Researcher: The target is a Toprim domain-containing protein from Bacteroidales: MSFKGCIAPKAVTTIKRGADRLQIFEGFMDFLSWQTLNPSSTCDAIVLNSLALLPRIKEQIAGYREVESFLDNDDAGHKSFAVLKQMLPQIVDGAVRYREHKDLNEWLVAQSQLKCKQPLLPTTKRGIRR

The starting binder is a nanobody, numbered sequentially along its chain: QVQLQESGGGLVQPGGSLRLSCAASGRTLRGRPASWFRQAPGKEREFVATAMPRRDNTFYADSVQGRFTVSRDNAKNTVYLQMNSLKPEDTAVYYCAIAGLNPSGKLVFYWGQGTQVTVSS

Co-folded model of the target and the binder:
């Protein structure tokens, strides 16, 4: 038997905290940025990992009182939000918060220099070479 | 430069337990999210668990909820993953990842080299 011949299924990541509100993130950095800025947040979360997985969450998102999405500001993200809107007409488009940025992570880092003020290492800045 | 060094992997029978450690050197983990990911052969890397900087602020993938516990010890500059009730599906290379800023100011993960966990009879 070999795992090399199997197609590895992609799956969304669900983080359940028992909430009736849901936030949908495109990637983990977006989710972690949001949680860093909002440490008291107790919303449930979905991290898509791939926009191709959107159809798999249709039944899950319908069970929430409020849903807000935080997709990238590119053509794929905009088309995917339109699909989400068809699935759940009351969904809130969180991407309006960062129209001038490529994604939520860029925007949240720019807004929250205090929470990311100490750089995690390694940084790519160089010291004097000698 | 910060280095992340995972340890504690190995071979274990189904139902067994392992404790992984990720020691950071060069900079403090204090104030930073620390995460575990894993990658099984032929699969994409997937999220396992995160310890946020505040105590008791942890997140888990559904597949490990209730079996794995992530914790941090800021004094030792180390994050841990306690893995109980291990299943063959948990077989993977486990990676430690620390959130940090790149030169453009964007929050990204910095990764360790990984430690192999094998769950087999």
């Amino acid at each position: 038997m070999s795992f090399k011949g199997c197609i590895a299924p992609k799956a969304v990541t669900t983080i359940k905290r028992g909430a009736d509100r849901l936030q949908i993130f495109e990637g983990f950095m977006d989710f972690l940025s949001w949680q860093t800025l909002n440490p008291s947040s107790t919303c449930d979360a979905i991290v898509l990992n791939s926009l191709a997985l959107l159809p798999r969450i249709k039944e899950q998102i319908a069970g929430y009182r409020e849903v807000e999405s935080f997709l990238d500001n590119d053509d794929a993200g905009h088309k995917s939000f339109a699909v989400l809107k068809q699935m759940l007409p009351q969904i809130v488009d969180g991407a309006v918060r960062y129209r001038e940025h490529k994604d939520l992570n860029e925007w949240l880092v720019a807004q929250s220099q205090l929470k990311c003020k100490q750089p995690l290492l390694p940084t790519t800045k160089r010291g004097i070479r000698r | 430069q910060v280095q992340l060094q995972e340890s504690g992997g190995g071979l274990v029978q189904p139902g067994g337990s392992l404790r992984l450690s990720c020691a950071a050197s060069g900079r403090t983990l204090r104030g930073r999210p620390a995460s575990w990911f894993r990658q099984a052969p032929g699969k994409e890397r997937e999220f396992v668990a995160t310890a946020m900087p505040r105590r008791d602020n942890t997140f888990y993938a559904d597949s490990v909820q209730g079996r794995f516990t992530v914790s941090r010890d800021n004094a030792k500059n180390t994050v841990y993953l306690q893995m109980n009730s291990l299943k063959p599906e948990d077989t993977a290379v486990y990676y430690c990842a620390i959130a940090g800023l790149n030169p453009s100011g964007k929050l990204v993960f910095y990764w360790g080299q990984g430690t192999q966990v094998t769950v087999s009879s």

How does it sit?

Modeller: Every structure and binding outcome here comes from a model, not from measurement. Binder framework residues Phe37 and Phe47 meet target Phe28. CDR3 covers that residue's helix around Met29 and Leu32, while CDR2 reaches target Phe31 and Gln35. This design is our first reference.

Researcher: Binder Lys106, in CDR3, forms a salt bridge with target Asp103 and touches Asn105. What does Lys106Tyr do?

Modeller: The predicted effect is negative. Tyrosine hydrogen-bonds to target Glu106, but the binder moves and its Asp62 leaves target Thr14. The new bond probably cannot replace the charge pair.

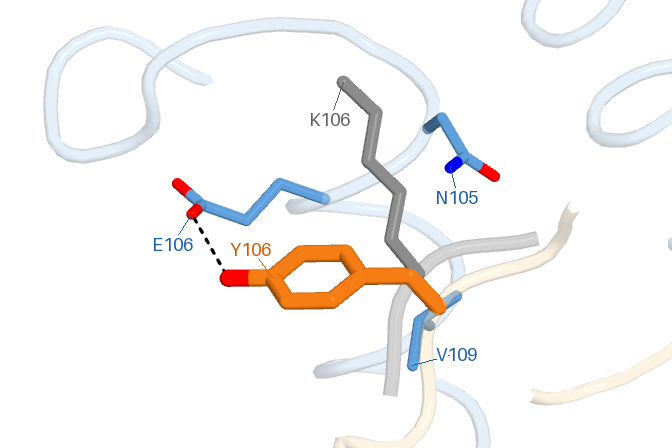
Lys106Tyr near target Asn105, Glu106 and Val109, with the old side chain gray, the new one orange and target residues blue. Each close-up shows one of several predicted models, with close polar atoms joined by dashes; the text follows the consensus of the predictions, so the two can differ.

Researcher: And Arg32Met/Leu107Arg? In CDR1, Arg32 bonds to the backbone of target Gln118 and Pro119. In CDR3, Leu107 rests against target Met29, its backbone bonding to Asn105.

Modeller: Together they are predicted to be neutral. Met32 finds no lasting partner, while Arg107 keeps target Met29 and hydrogen-bonds to Thr36 in an adjusted pose. Gains may offset losses.

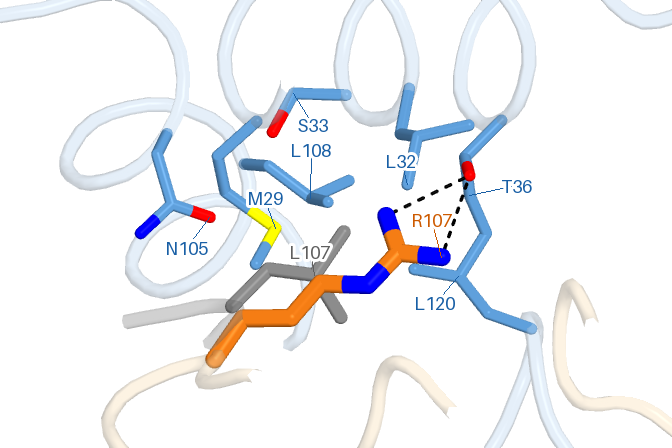
Leu107Arg among target Met29, Leu32, Thr36 and Asn105.

Researcher: What about Leu107Val alone, at that same contact with target Met29 and Asn105?

Modeller: That has a large negative predicted effect. Valine still reaches target Met29, but the binder shifts and the backbone bond to Asn105 disappears. A short side chain branching close to the backbone may seat this loop poorly.

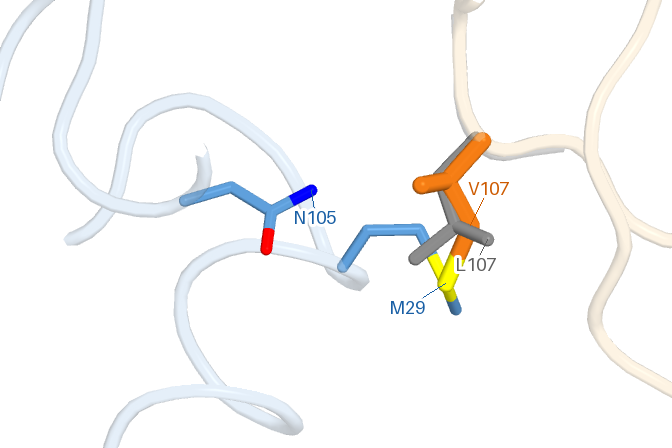
Leu107Val beside target Met29 and Asn105.

Researcher: Take Arg27Trp/Phe109Trp. Arg27 in CDR1 grazes target Leu121, and Phe109 in CDR3 lies against target Phe28, Met29 and Leu32.

Modeller: The prediction is essentially unchanged, although the binder docks differently. Trp27 has no stable contact. Trp109 gives up target Phe28 and hydrogen-bonds to Ser33 and Asn105, perhaps an even trade.

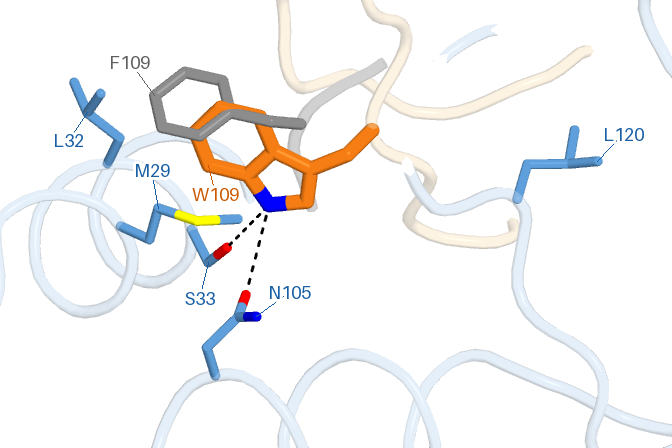
Phe109Trp with target Met29, Leu32, Ser33 and Asn105.

Researcher: Phe59 in CDR2 touches target Ile15, Arg17, Phe31 and Gln35. How does Phe59Leu fare?

Modeller: Its predicted effect is negative. The binder moves, and leucine retains only target Phe31 and Gln35. The broad aromatic ring seems necessary to span from that helix to Ile15 on the neighbouring strand.

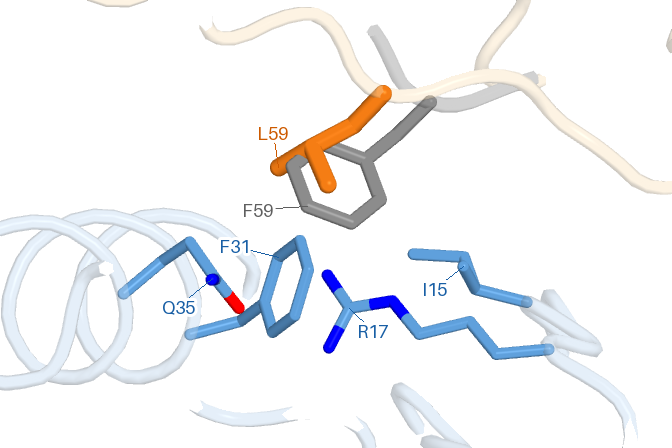
Phe59Leu near target Ile15, Arg17, Phe31 and Gln35.

Researcher: Gly100 in CDR3 only brushes target Leu120. What happens with Gly100Glu?

Modeller: The model predicts a negative effect. Glutamate gains no regular partner, and binder Leu107 loses its backbone bond to target Asn105 as the pose changes. Glycine may allow a loop shape that glutamate disfavors.

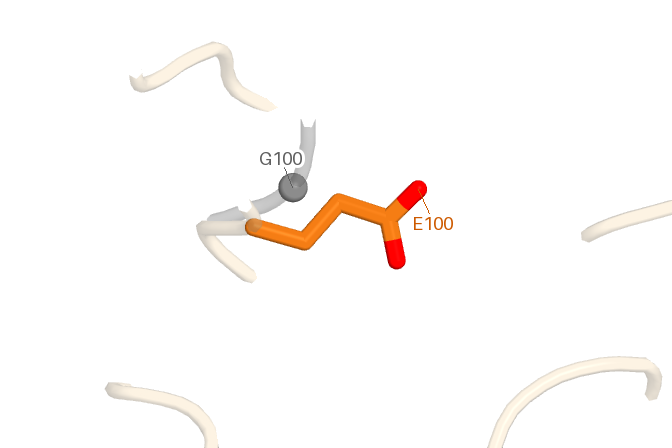
Gly100Glu, with no target residue close enough to draw.

Researcher: Consider Lys106Asn/Tyr110Trp, replacing the lysine paired with target Asp103 and a CDR3 tyrosine touching target Pro122.

Modeller: The predicted effect is strongly negative. The model cannot place this mutant reliably, so its contacts are unknown. Losing the charge could matter, but so could the bulkier ring.

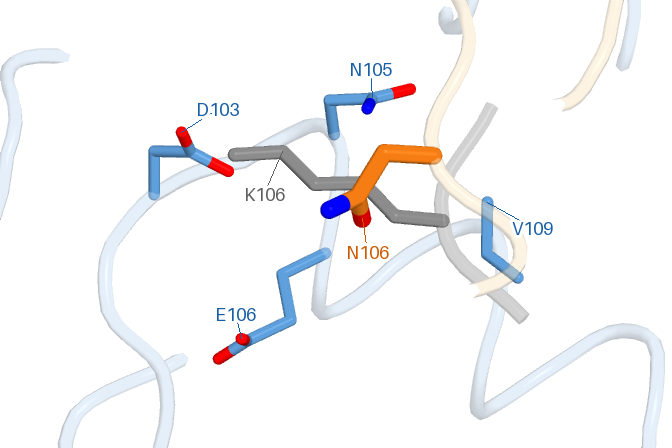
Lys106Asn with target Asp103, Asn105, Glu106 and Val109.

Researcher: Ser35 in CDR1 makes glancing contact with target Leu32. And Ser35Val?

Modeller: Strongly negative, the model predicts. Valine meets target Leu32, but the binder is displaced, breaking its Asp62 contact with target Thr14 and its Leu107 bond to target Asn105. There may be too little room for the extra bulk.

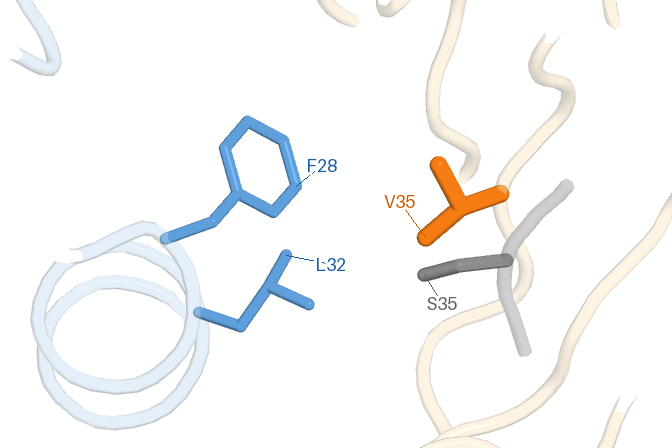
Ser35Val beside target Phe28 and Leu32.

Researcher: What does Phe109Met do where the ring meets target Phe28, Met29 and Leu32?

Modeller: Here the predicted effect is positive, and this mutant becomes the reference. Methionine lies against target Met29 and Leu32 in a shifted pose. With no contact added, the reason is uncertain, but a flexible hydrophobic chain may fit the helix more comfortably.

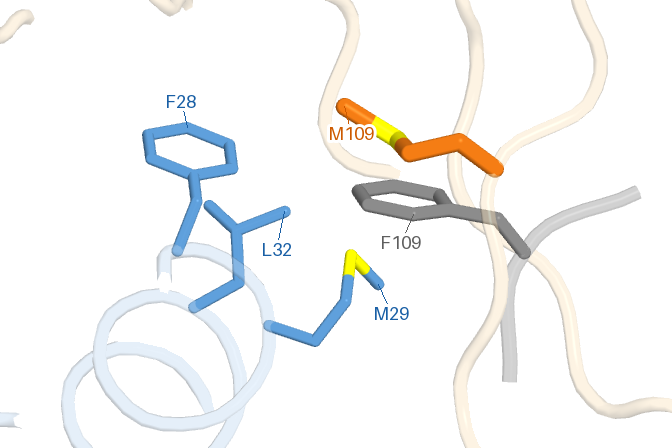
Phe109Met against target Phe28, Met29 and Leu32.

Researcher: Then Met109Trp, replacing that methionine beside target Met29 and Leu32?

Modeller: Against the new reference, the predicted effect is negative. Tryptophan again bonds to target Ser33 and Asn105 with a different docking arrangement. Those bonds apparently do not make up for methionine's fit.

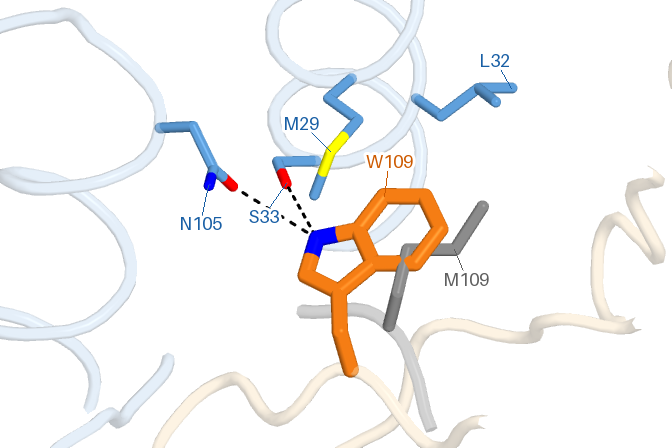
Met109Trp with target Met29, Leu32, Ser33 and Asn105.

Researcher: How about Gly105Pro/Leu107Pro in CDR3? Gly105 skims target Val109, and Leu107 holds target Met29 and Asn105.

Modeller: The pair has a negative predicted effect. The binder moves, and Pro105 has no consistent contact. Pro107 touches both of leucine's partners but loses the backbone bond. Proline lacks a backbone NH and restricts the loop, so either mutation could be responsible.

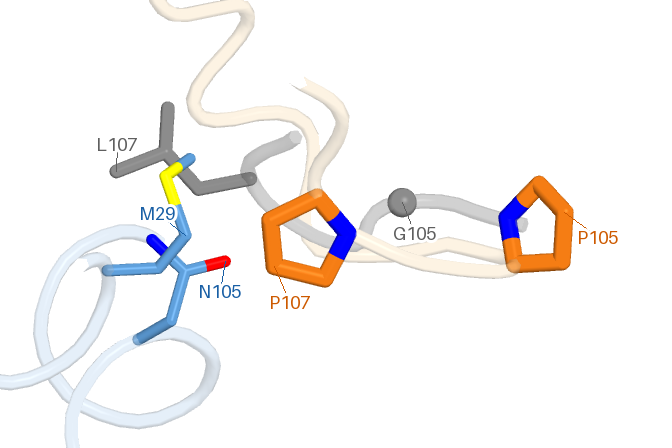
Gly105Pro/Leu107Pro near target Met29 and Asn105.

Researcher: Asn57 in CDR2 hydrogen-bonds to the backbone of target Pro39. What comes of Asn57Arg?

Modeller: A positive predicted effect, so it joins the reference. Arginine bonds to the backbone of target Gln35, Pro39 and Ser41, and to the Gln35 side chain. Its reach and multiple donors suit the carbonyls where the helix gives way to a loop, apparently outweighing the like charge of nearby target Arg17.

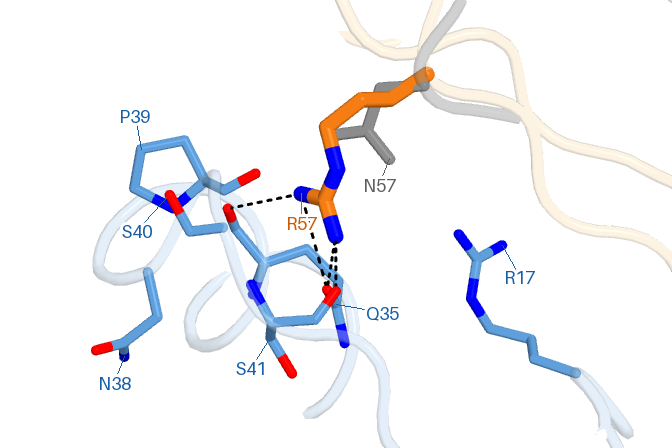
Asn57Arg among target Arg17, Gln35, Pro39 and Ser41.

Researcher: And Asp56Gly/Leu101Pro? Asp56 in CDR2 has no persistent partner, and Leu101 in CDR3 scarcely reaches target Val109.

Modeller: The effect is predicted to be positive, and both enter the reference. Neither new residue holds the target, but binder Arg57 no longer sits close to target Arg17. Altered loop shapes may ease that repulsion, though neither mutation can be credited alone.

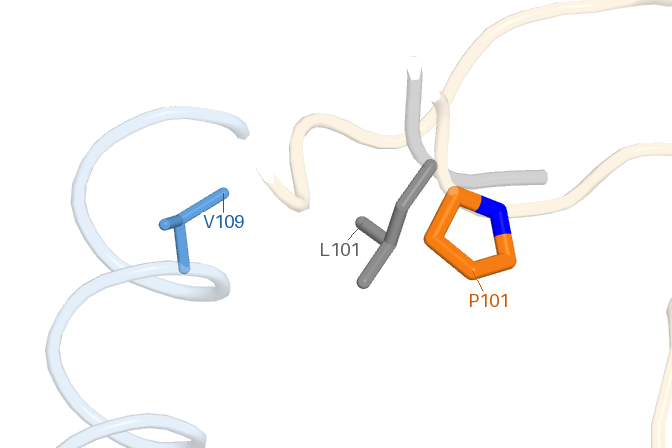
Leu101Pro near target Val109.

Researcher: Met52 in CDR2 leans on target Gln35. What about Met52Leu?

Modeller: The model gives a large negative effect. Leucine keeps that contact, but binder Thr58 loses a backbone bond to target Arg17, binder Asp62 leaves target Thr14, and binder Arg57 approaches target Arg17 again. Branching may disturb CDR2, despite added packing elsewhere against target Leu32.

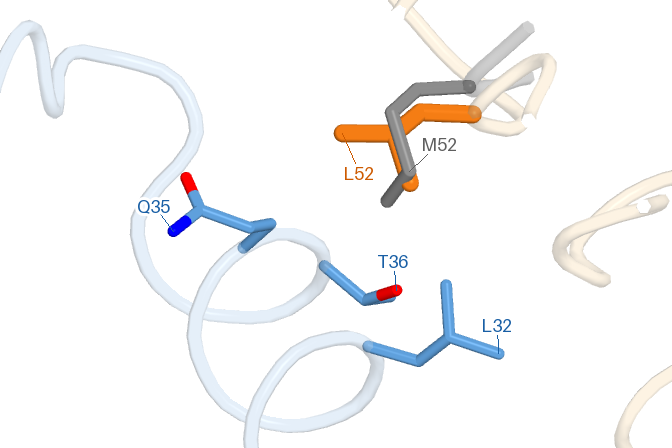
Met52Leu beside target Leu32, Gln35 and Thr36.

Researcher: Take Arg55Val/Phe59Glu in CDR2. Arg55 hydrogen-bonds to target Ser40, and Phe59 spans target Ile15, Arg17, Phe31 and Gln35.

Modeller: For this mutant the predicted effect is strongly negative. Glu59 forms a salt bridge with target Arg17 and bonds to Gln35, but loses Ile15. Val55 makes no stable contact, and binder Arg57 lets go of target Gln35. Removing the ring probably contributes, given the leucine result.

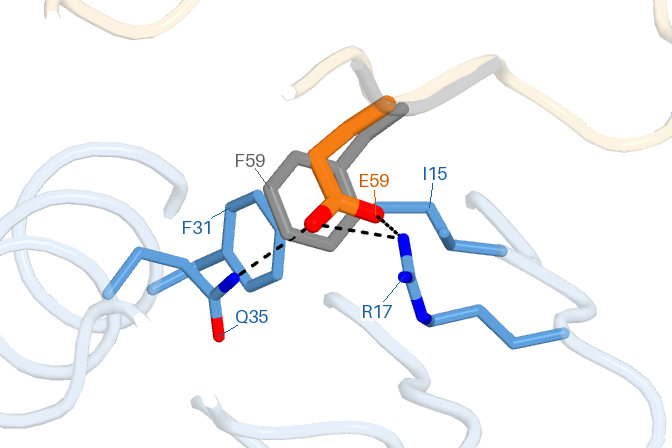
Phe59Glu with target Ile15, Arg17, Phe31 and Gln35.

Researcher: What of Arg55Gly/Gly56Asn, changing the arginine bonded to target Ser40 and the uninvolved glycine beside it?

Modeller: The predicted effect is neutral, so the reference stays. Neither new residue engages the target, which suggests that the bond to Ser40 is dispensable.

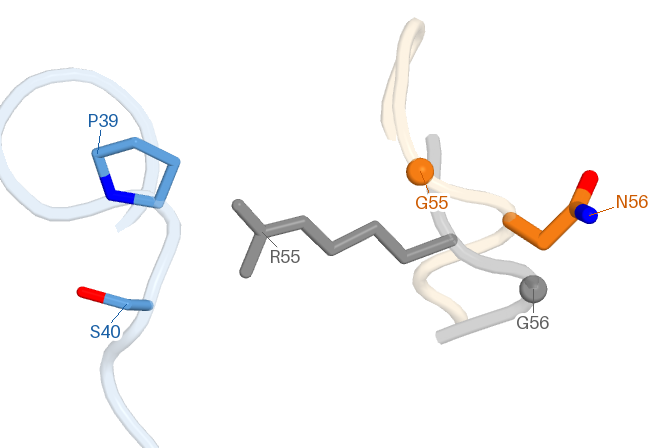
Arg55Gly/Gly56Asn near target Pro39 and Ser40.

Researcher: Which design comes out best overall?

Modeller: The one carrying Asp56Gly/Asn57Arg/Leu101Pro/Phe109Met, with a confidently modelled interface and a large positive predicted effect over the start: QVQLQESGGGLVQPGGSLRLSCAASGRTLRGRPASWFRQAPGKEREFVATAMPRRGRTFYADSVQGRFTVSRDNAKNTVYLQMNSLKPEDTAVYYCAIAGPNPSGKLVMYWGQGTQVTVSS

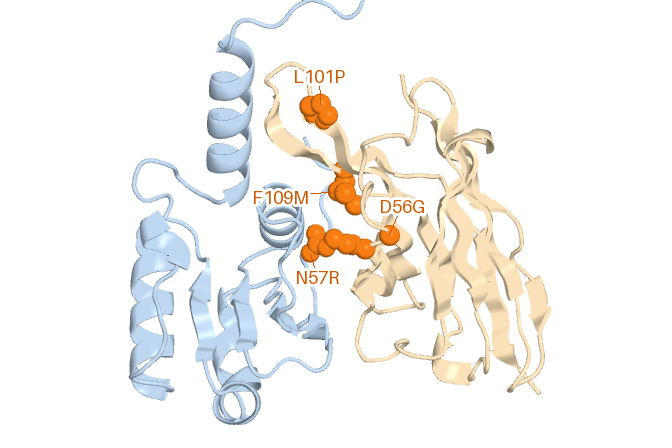
The final complex, target pale blue and binder pale orange, with side chains that differ from the start as orange spheres.

Researcher: So what does this target want from a binder?

Modeller: The predictions favor hydrophobic cover for the target helix carrying Phe28, Met29 and Leu32. Binder Phe37, Phe47 and Leu107 supply it, along with a flexible methionine at 109, which in the final design meets target Phe28 and Met29. In CDR2, they favor an aromatic ring at 59 bridging target Ile15 and Phe31, unbranched Met52 against target Gln35, and Arg57 bonding to the backbone around target Pro39.

They also favor preserving the backbone bond from binder Leu107 to target Asn105, and the hold of binder Asp62 on target Thr14, joined in the final design by a salt bridge to Lys16. Lysine is the safest choice at binder position 106, while 55 looks tolerant. The changes to avoid are valine at binder positions 35 or 107, leucine at 52, glutamate at 100, and giving up the ring at 59, even where the replacement makes a new contact.